Nanobody variants against uridylate kinase

The starting design is a 116-residue nanobody modelled against a patch of helices and loops on uridylate kinase from Christiangramia forsetii. Every structure and binding effect described here is computed, and none comes from an experiment.

Target sequence: MHYERILLKLSGEALMGNRQYGIDPERLAEYAAEIKSVVDKGVEVAIVIGGGNIFRGVAGASRGMDRVQGDHMGMLATVINGLALQSALEDANIQTRLQSAIKINEVAEPFIRRKAIRHLEKGRVVIFGGGTGNPYFTTDSAAVLRAIEIKADVILKGTRVDGIYTSDPEKNKEATKFDFITFEDVIKKGLKVMDTTAFTLSQENELPIIVFDMNKPGNLLKVATGERVGTKVNL

Starting nanobody: QLQLVESGGGLVQAGGSMRLSCAASGSISGYLTGWHRQAPGKQRELVAAILGELTYYDDSVKGRFTISRDNTKNTVYLQMNSLKVEDTAVYYCARISSYRSGKLYWGQGTQVTVSS

Residues are numbered sequentially along each chain, not by an antibody scheme. The binder's Leu32 in CDR1 and Leu51, Leu54 and Tyr56 in CDR2 cover a hydrophobic surface formed by target Met73, Leu76, Ile80, Ile102 and Ile104. In CDR3, Tyr99 and Arg100 lie along the target's helical stretch from Ile80 to Asp91. Target Glu106 receives hydrogen bonds from binder Ser29, Asn71 and the Gly52 backbone, and pairs with Arg69. Each round is built on and compared with the reference, meaning the best design so far.

1. Would replacing Arg100 with Glu hurt the binder's grip on the target? Yes, it is predicted to weaken binding greatly. In the reference, this CDR3 arginine rests against target Ala88 and forms a salt bridge with Asp91. The variant cannot be placed reliably, plausibly because reversing the charge sets one carboxylate against another.

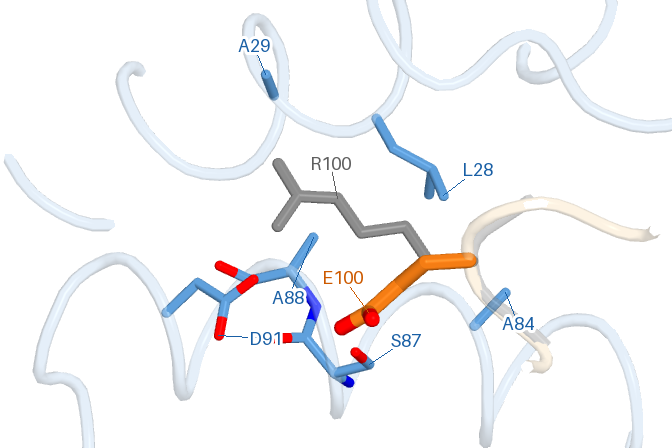
Arg100 to Glu, overlaid on the earlier pose, with the old side chain gray, the new one orange and target residues, including Ala88 and Asp91, blue. Here and below, any dashes link polar atoms that lie close in one sampled model; the discussion ignores those that don't recur across predictions.

2. Would the Leu51 to Ile variant bind less well than the reference? Yes, far less well, by prediction. Leu51 in CDR2 nestles against target Leu76 and Ile104, whereas the variant has no dependable binding position. Isoleucine is equally large but branches closer to the backbone, which suggests that shape matters here as well as hydrophobicity.

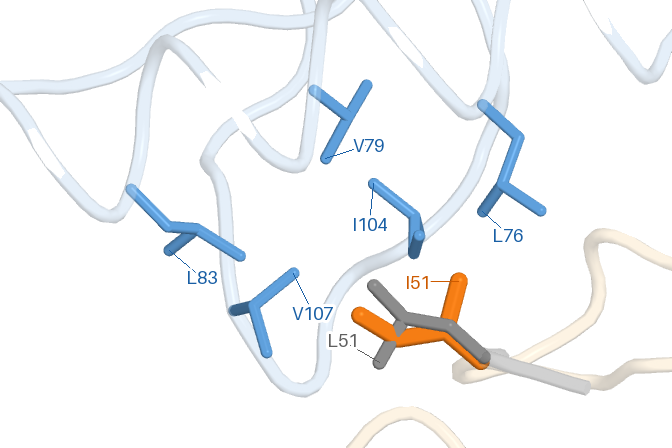
Leu51 to Ile beside target Leu76, Ile104 and Val107.

3. How does binding shift, if at all, with Ser29 to His and Gly52 to His? Predicted binding shifts sharply downward. Ser29 in CDR1 and the Gly52 backbone in CDR2 both hydrogen-bond to target Glu106 in the reference, while the variant's placement is uncertain. The histidine rings may crowd that target loop, though neither replacement can be blamed separately.

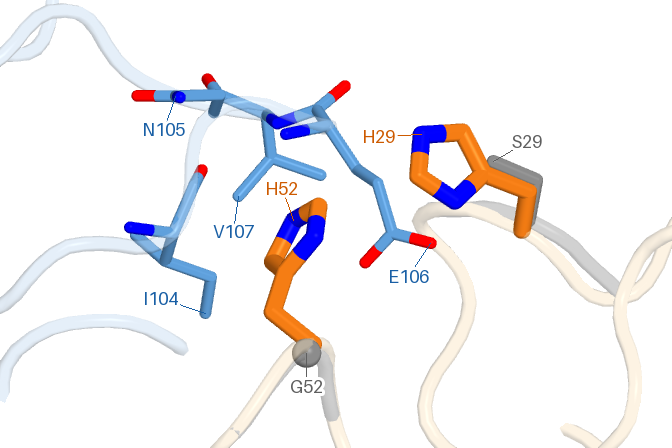
Ser29 to His and Gly52 to His, overlaid on the earlier pose near target Ile104 and Glu106.

4. How would you describe the impact of Glu53 to Lys on binding? Strongly negative, according to the prediction. Glu53 in CDR2 only grazes target Lys103, yet the variant yields no trustworthy complex. So light a contact explains little, although repulsion between neighboring lysines is a reasonable guess.

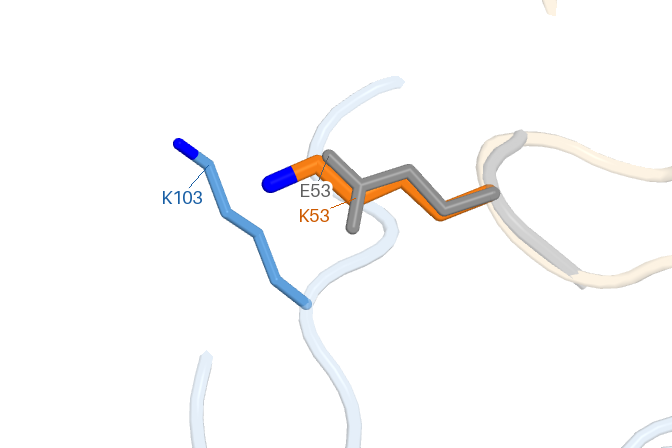
Glu53 to Lys, overlaid on the earlier pose beside target Lys103.

5. Is binding lower or higher after Tyr56 to Phe and Arg100 to Tyr? It is computed to be much lower. The CDR2 replacement removes the hydroxyl from a ring lying on target Met73, and the CDR3 replacement removes the charge that pairs with target Asp91. No clear binding arrangement emerges. A lost salt bridge would agree with round 1, but the hydroxyl may matter too.

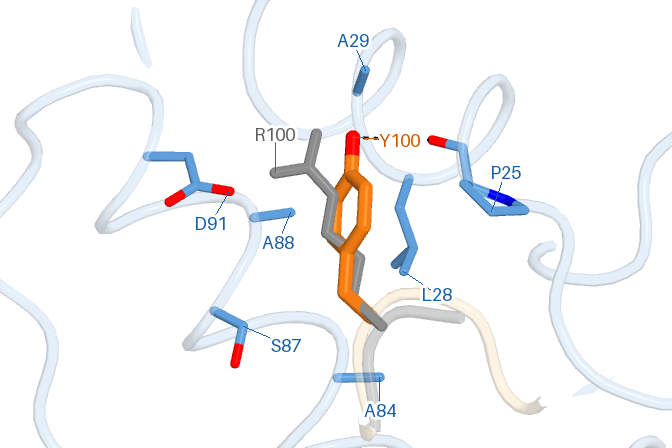
Arg100 to Tyr near target Leu28, Ala88 and Asp91.

6. Would Gly30 to Arg together with Glu53 to Gln loosen the binder's grip? No, the pair is predicted to improve it. Gly30 in CDR1 only skims target Glu106 and Val107, whereas Arg30 hydrogen-bonds to the Glu106 backbone. Gln53 turns a faint contact into packing against target Ile102 and Lys103, with a hydrogen bond to the Lys103 backbone. Binder Leu51 also gains contact with target Val107, while Ser29, Gly52 and Arg69 lose their polar links to Glu106. Bonding to the loop's backbone may outweigh those losses, but the credit cannot be divided. Both replacements enter the reference.

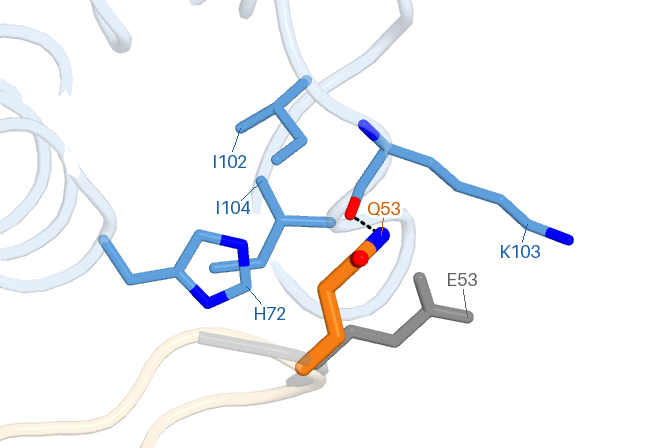
Glu53 to Gln among target His72, Ile102 and Lys103.

7. Would a variant with Leu54 to Val and Arg100 to Ile bind less well than this reference? Yes, its expected binding is far weaker. Leu54 in CDR2 now sits among target His72, Met75, Leu76, Ile102 and Ile104, while Arg100 meets target Leu28 and pairs with Asp91. The variant's contacts cannot be assigned. Valine has less reach and isoleucine has no charge, so either could be responsible.

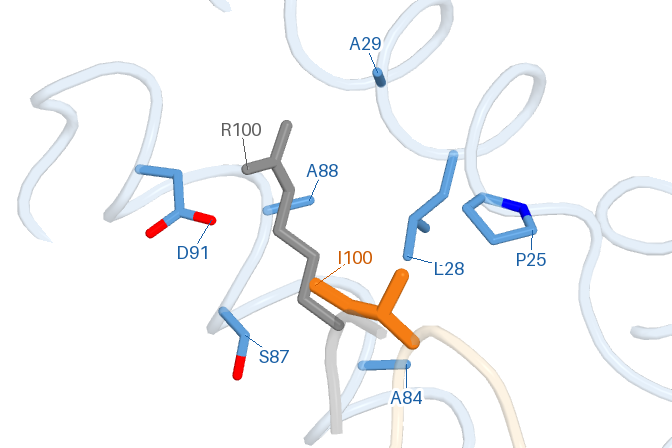
Arg100 to Ile near target Leu28 and Asp91.

8. Can you tell how binding shifts, if at all, with Tyr99 to Ile? It shifts far downward in the prediction. Tyr99 in CDR3 lies against target Leu83 and Ala84, and without it no convincing fit is found. A broad aromatic side chain probably covers this helical surface in a way that a short, branched one cannot.

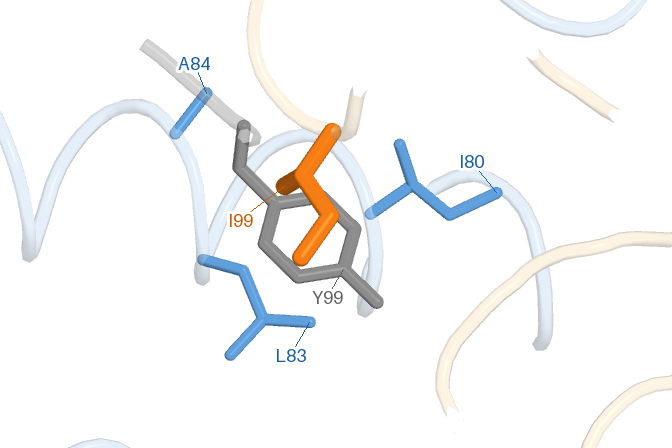
Tyr99 to Ile beside target Ile80, Leu83 and Ala84.

9. What impact would Gly52 to Leu and Tyr99 to Phe have on binding? The computed impact is heavily negative. Gly52 sits at the edge of contact with target Ile104 and Glu106, and Tyr99 covers target Leu83 and Ala84. The variant's position is unresolved. Its CDR2 loop may need glycine's small size or flexibility, the tyrosine hydroxyl may matter, or both.

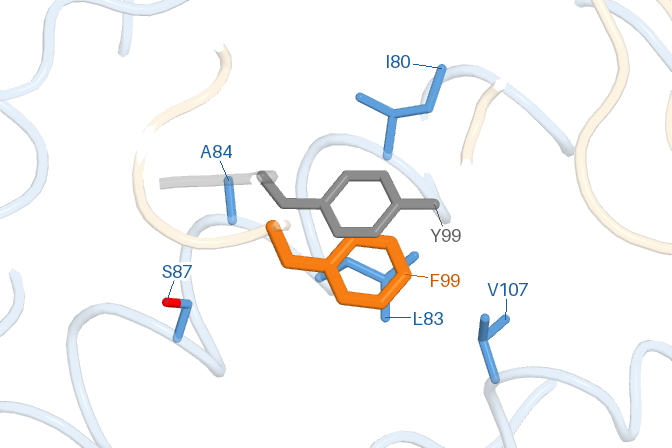
Tyr99 to Phe, overlaid on the earlier pose near target Leu83, Ala84 and Ser87.

10. Is binding lower or higher after Leu51 to Phe and Ser101 to Ile? Far lower, as modelled. Leu51 fits against target Leu76, Ile104 and Val107, while Ser101 in CDR3 just brushes target Pro25. The variant has no reliable placement. A ring might overfill the space around position 51, consistent with the shape sensitivity in round 2, but Ile101 could also contribute.

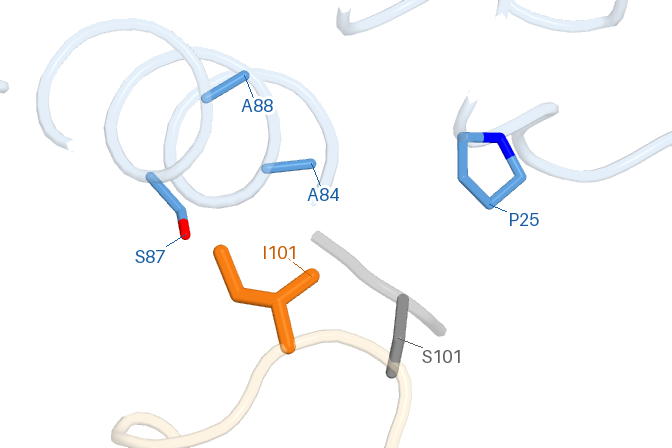
Ser101 to Ile, overlaid on the earlier pose near target Pro25 and Ala84.

11. Would Gly102 to Leu hurt the binder's hold on the target? No, it is predicted to strengthen it greatly. Gly102 in CDR3 makes no lasting contact, whereas Leu102 settles against Gly22 and Ile23 in a target loop. The added side chain probably buries nonpolar surface that glycine leaves uncovered. Leu102 joins Arg30 and Gln53 in the reference.

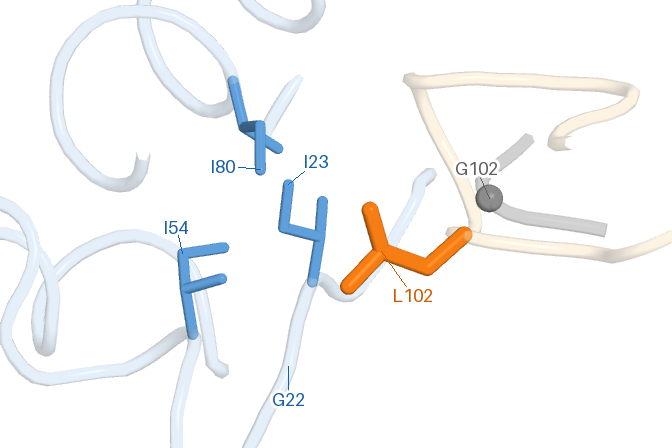
Gly102 to Leu near target Gly22, Ile23, Ile54 and Ile80.

12. Would the Ser101 to Trp variant bind less well than the reference? Yes, predicted binding is much poorer. Ser101 now rests on target Pro25, and tryptophan does the same, so the contacts do not explain the loss. The bulky ring may be hard for this part of CDR3 to accommodate.

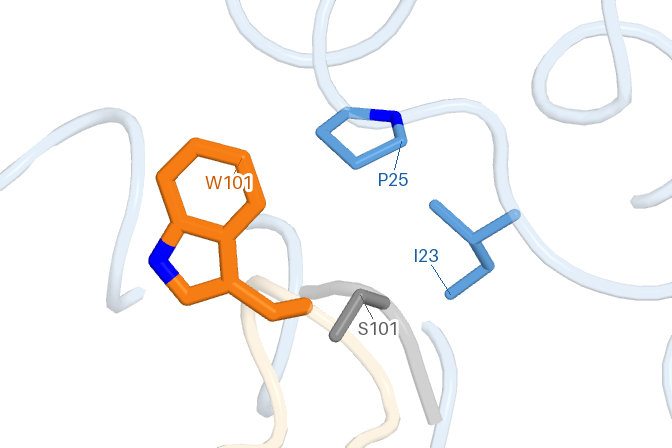
Ser101 to Trp beside target Ile23 and Pro25.

13. Which way, if any, does binding shift with Tyr99 to Gly? Computed binding drops steeply. Glycine removes the side chain that covers target Leu83 and Ala84, and no well-defined complex remains. Lost packing would fit round 8 as well, and a more flexible CDR3 may add to the cost.

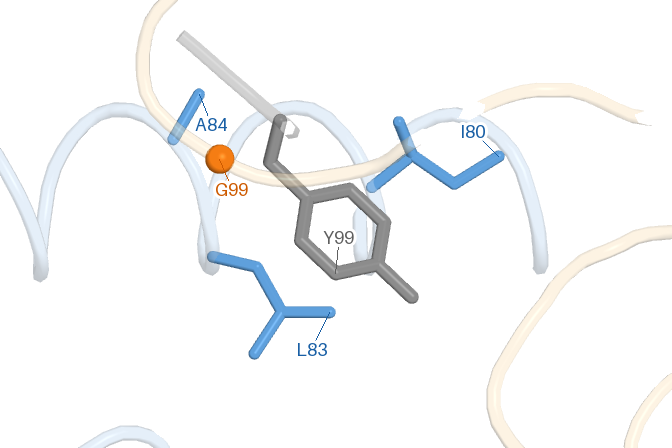
Tyr99 to Gly beside target Ile80, Leu83 and Ala84.

14. How would you describe the impact of Gln53 to Tyr with Tyr99 to Met? It is expected to be severely negative. In the reference, Gln53 contacts target Ile102, hydrogen-bonds to the Lys103 backbone and uses its own backbone to bond with target His72. Tyr99 still covers target Leu83 and Ala84. Where the variant sits is unclear, and losing either the amide at 53 or the ring at 99 could account for the decline.

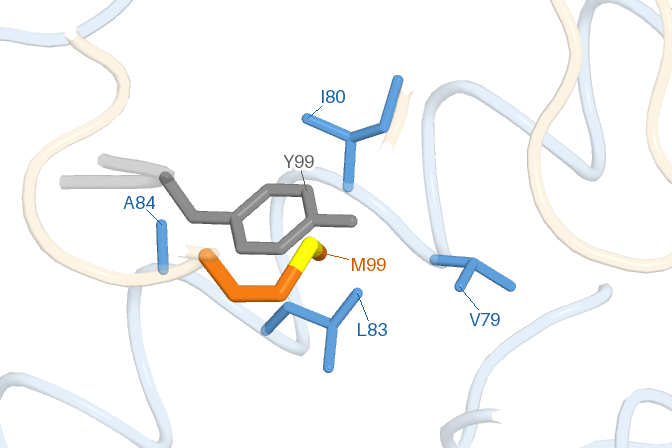
Tyr99 to Met, overlaid on the earlier pose near target Ile80, Leu83 and Ala84.

The best design overall comes from round 11 and carries Gly30 to Arg, Glu53 to Gln and Gly102 to Leu. Its predicted binding is far better than that of the start, and its interface is modelled with confidence.

Final nanobody: QLQLVESGGGLVQAGGSMRLSCAASGSISRYLTGWHRQAPGKQRELVAAILGQLTYYDDSVKGRFTISRDNTKNTVYLQMNSLKVEDTAVYYCARISSYRSLKLYWGQGTQVTVSS

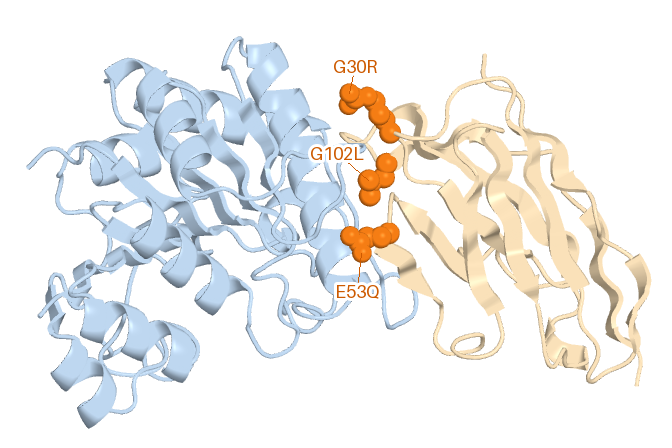
The whole final complex, with the target pale blue, the binder pale orange and the side chains that differ from the start as orange spheres.

Against this target, the predictions favor a closely fitted hydrophobic center. Binder Leu32, Leu51 and Leu54 gather around target Leu76, with framework Leu46 and CDR2 Tyr56 meeting target Phe55. In CDR3 they favor tyrosine at 99 over target Leu83 and Ala84, positively charged arginine at 100 opposite target Asp91, a small residue at 101, and leucine at 102 reaching target Gly22 and Ile23. Binder Arg30 and Gln53 are favored as a pair, offering hydrogen bonds to the target backbone at Glu106 and Lys103.

The single replacements argue against isoleucine at binder position 51, lysine at 53, loss of the ring at 99, a negative charge at 100 and tryptophan's bulk at 101. Enlarging Gly52, shortening Leu54 and removing the hydroxyl from Tyr56 or Tyr99 also fare poorly in the predictions, but only alongside other replacements, so those cautions are less certain.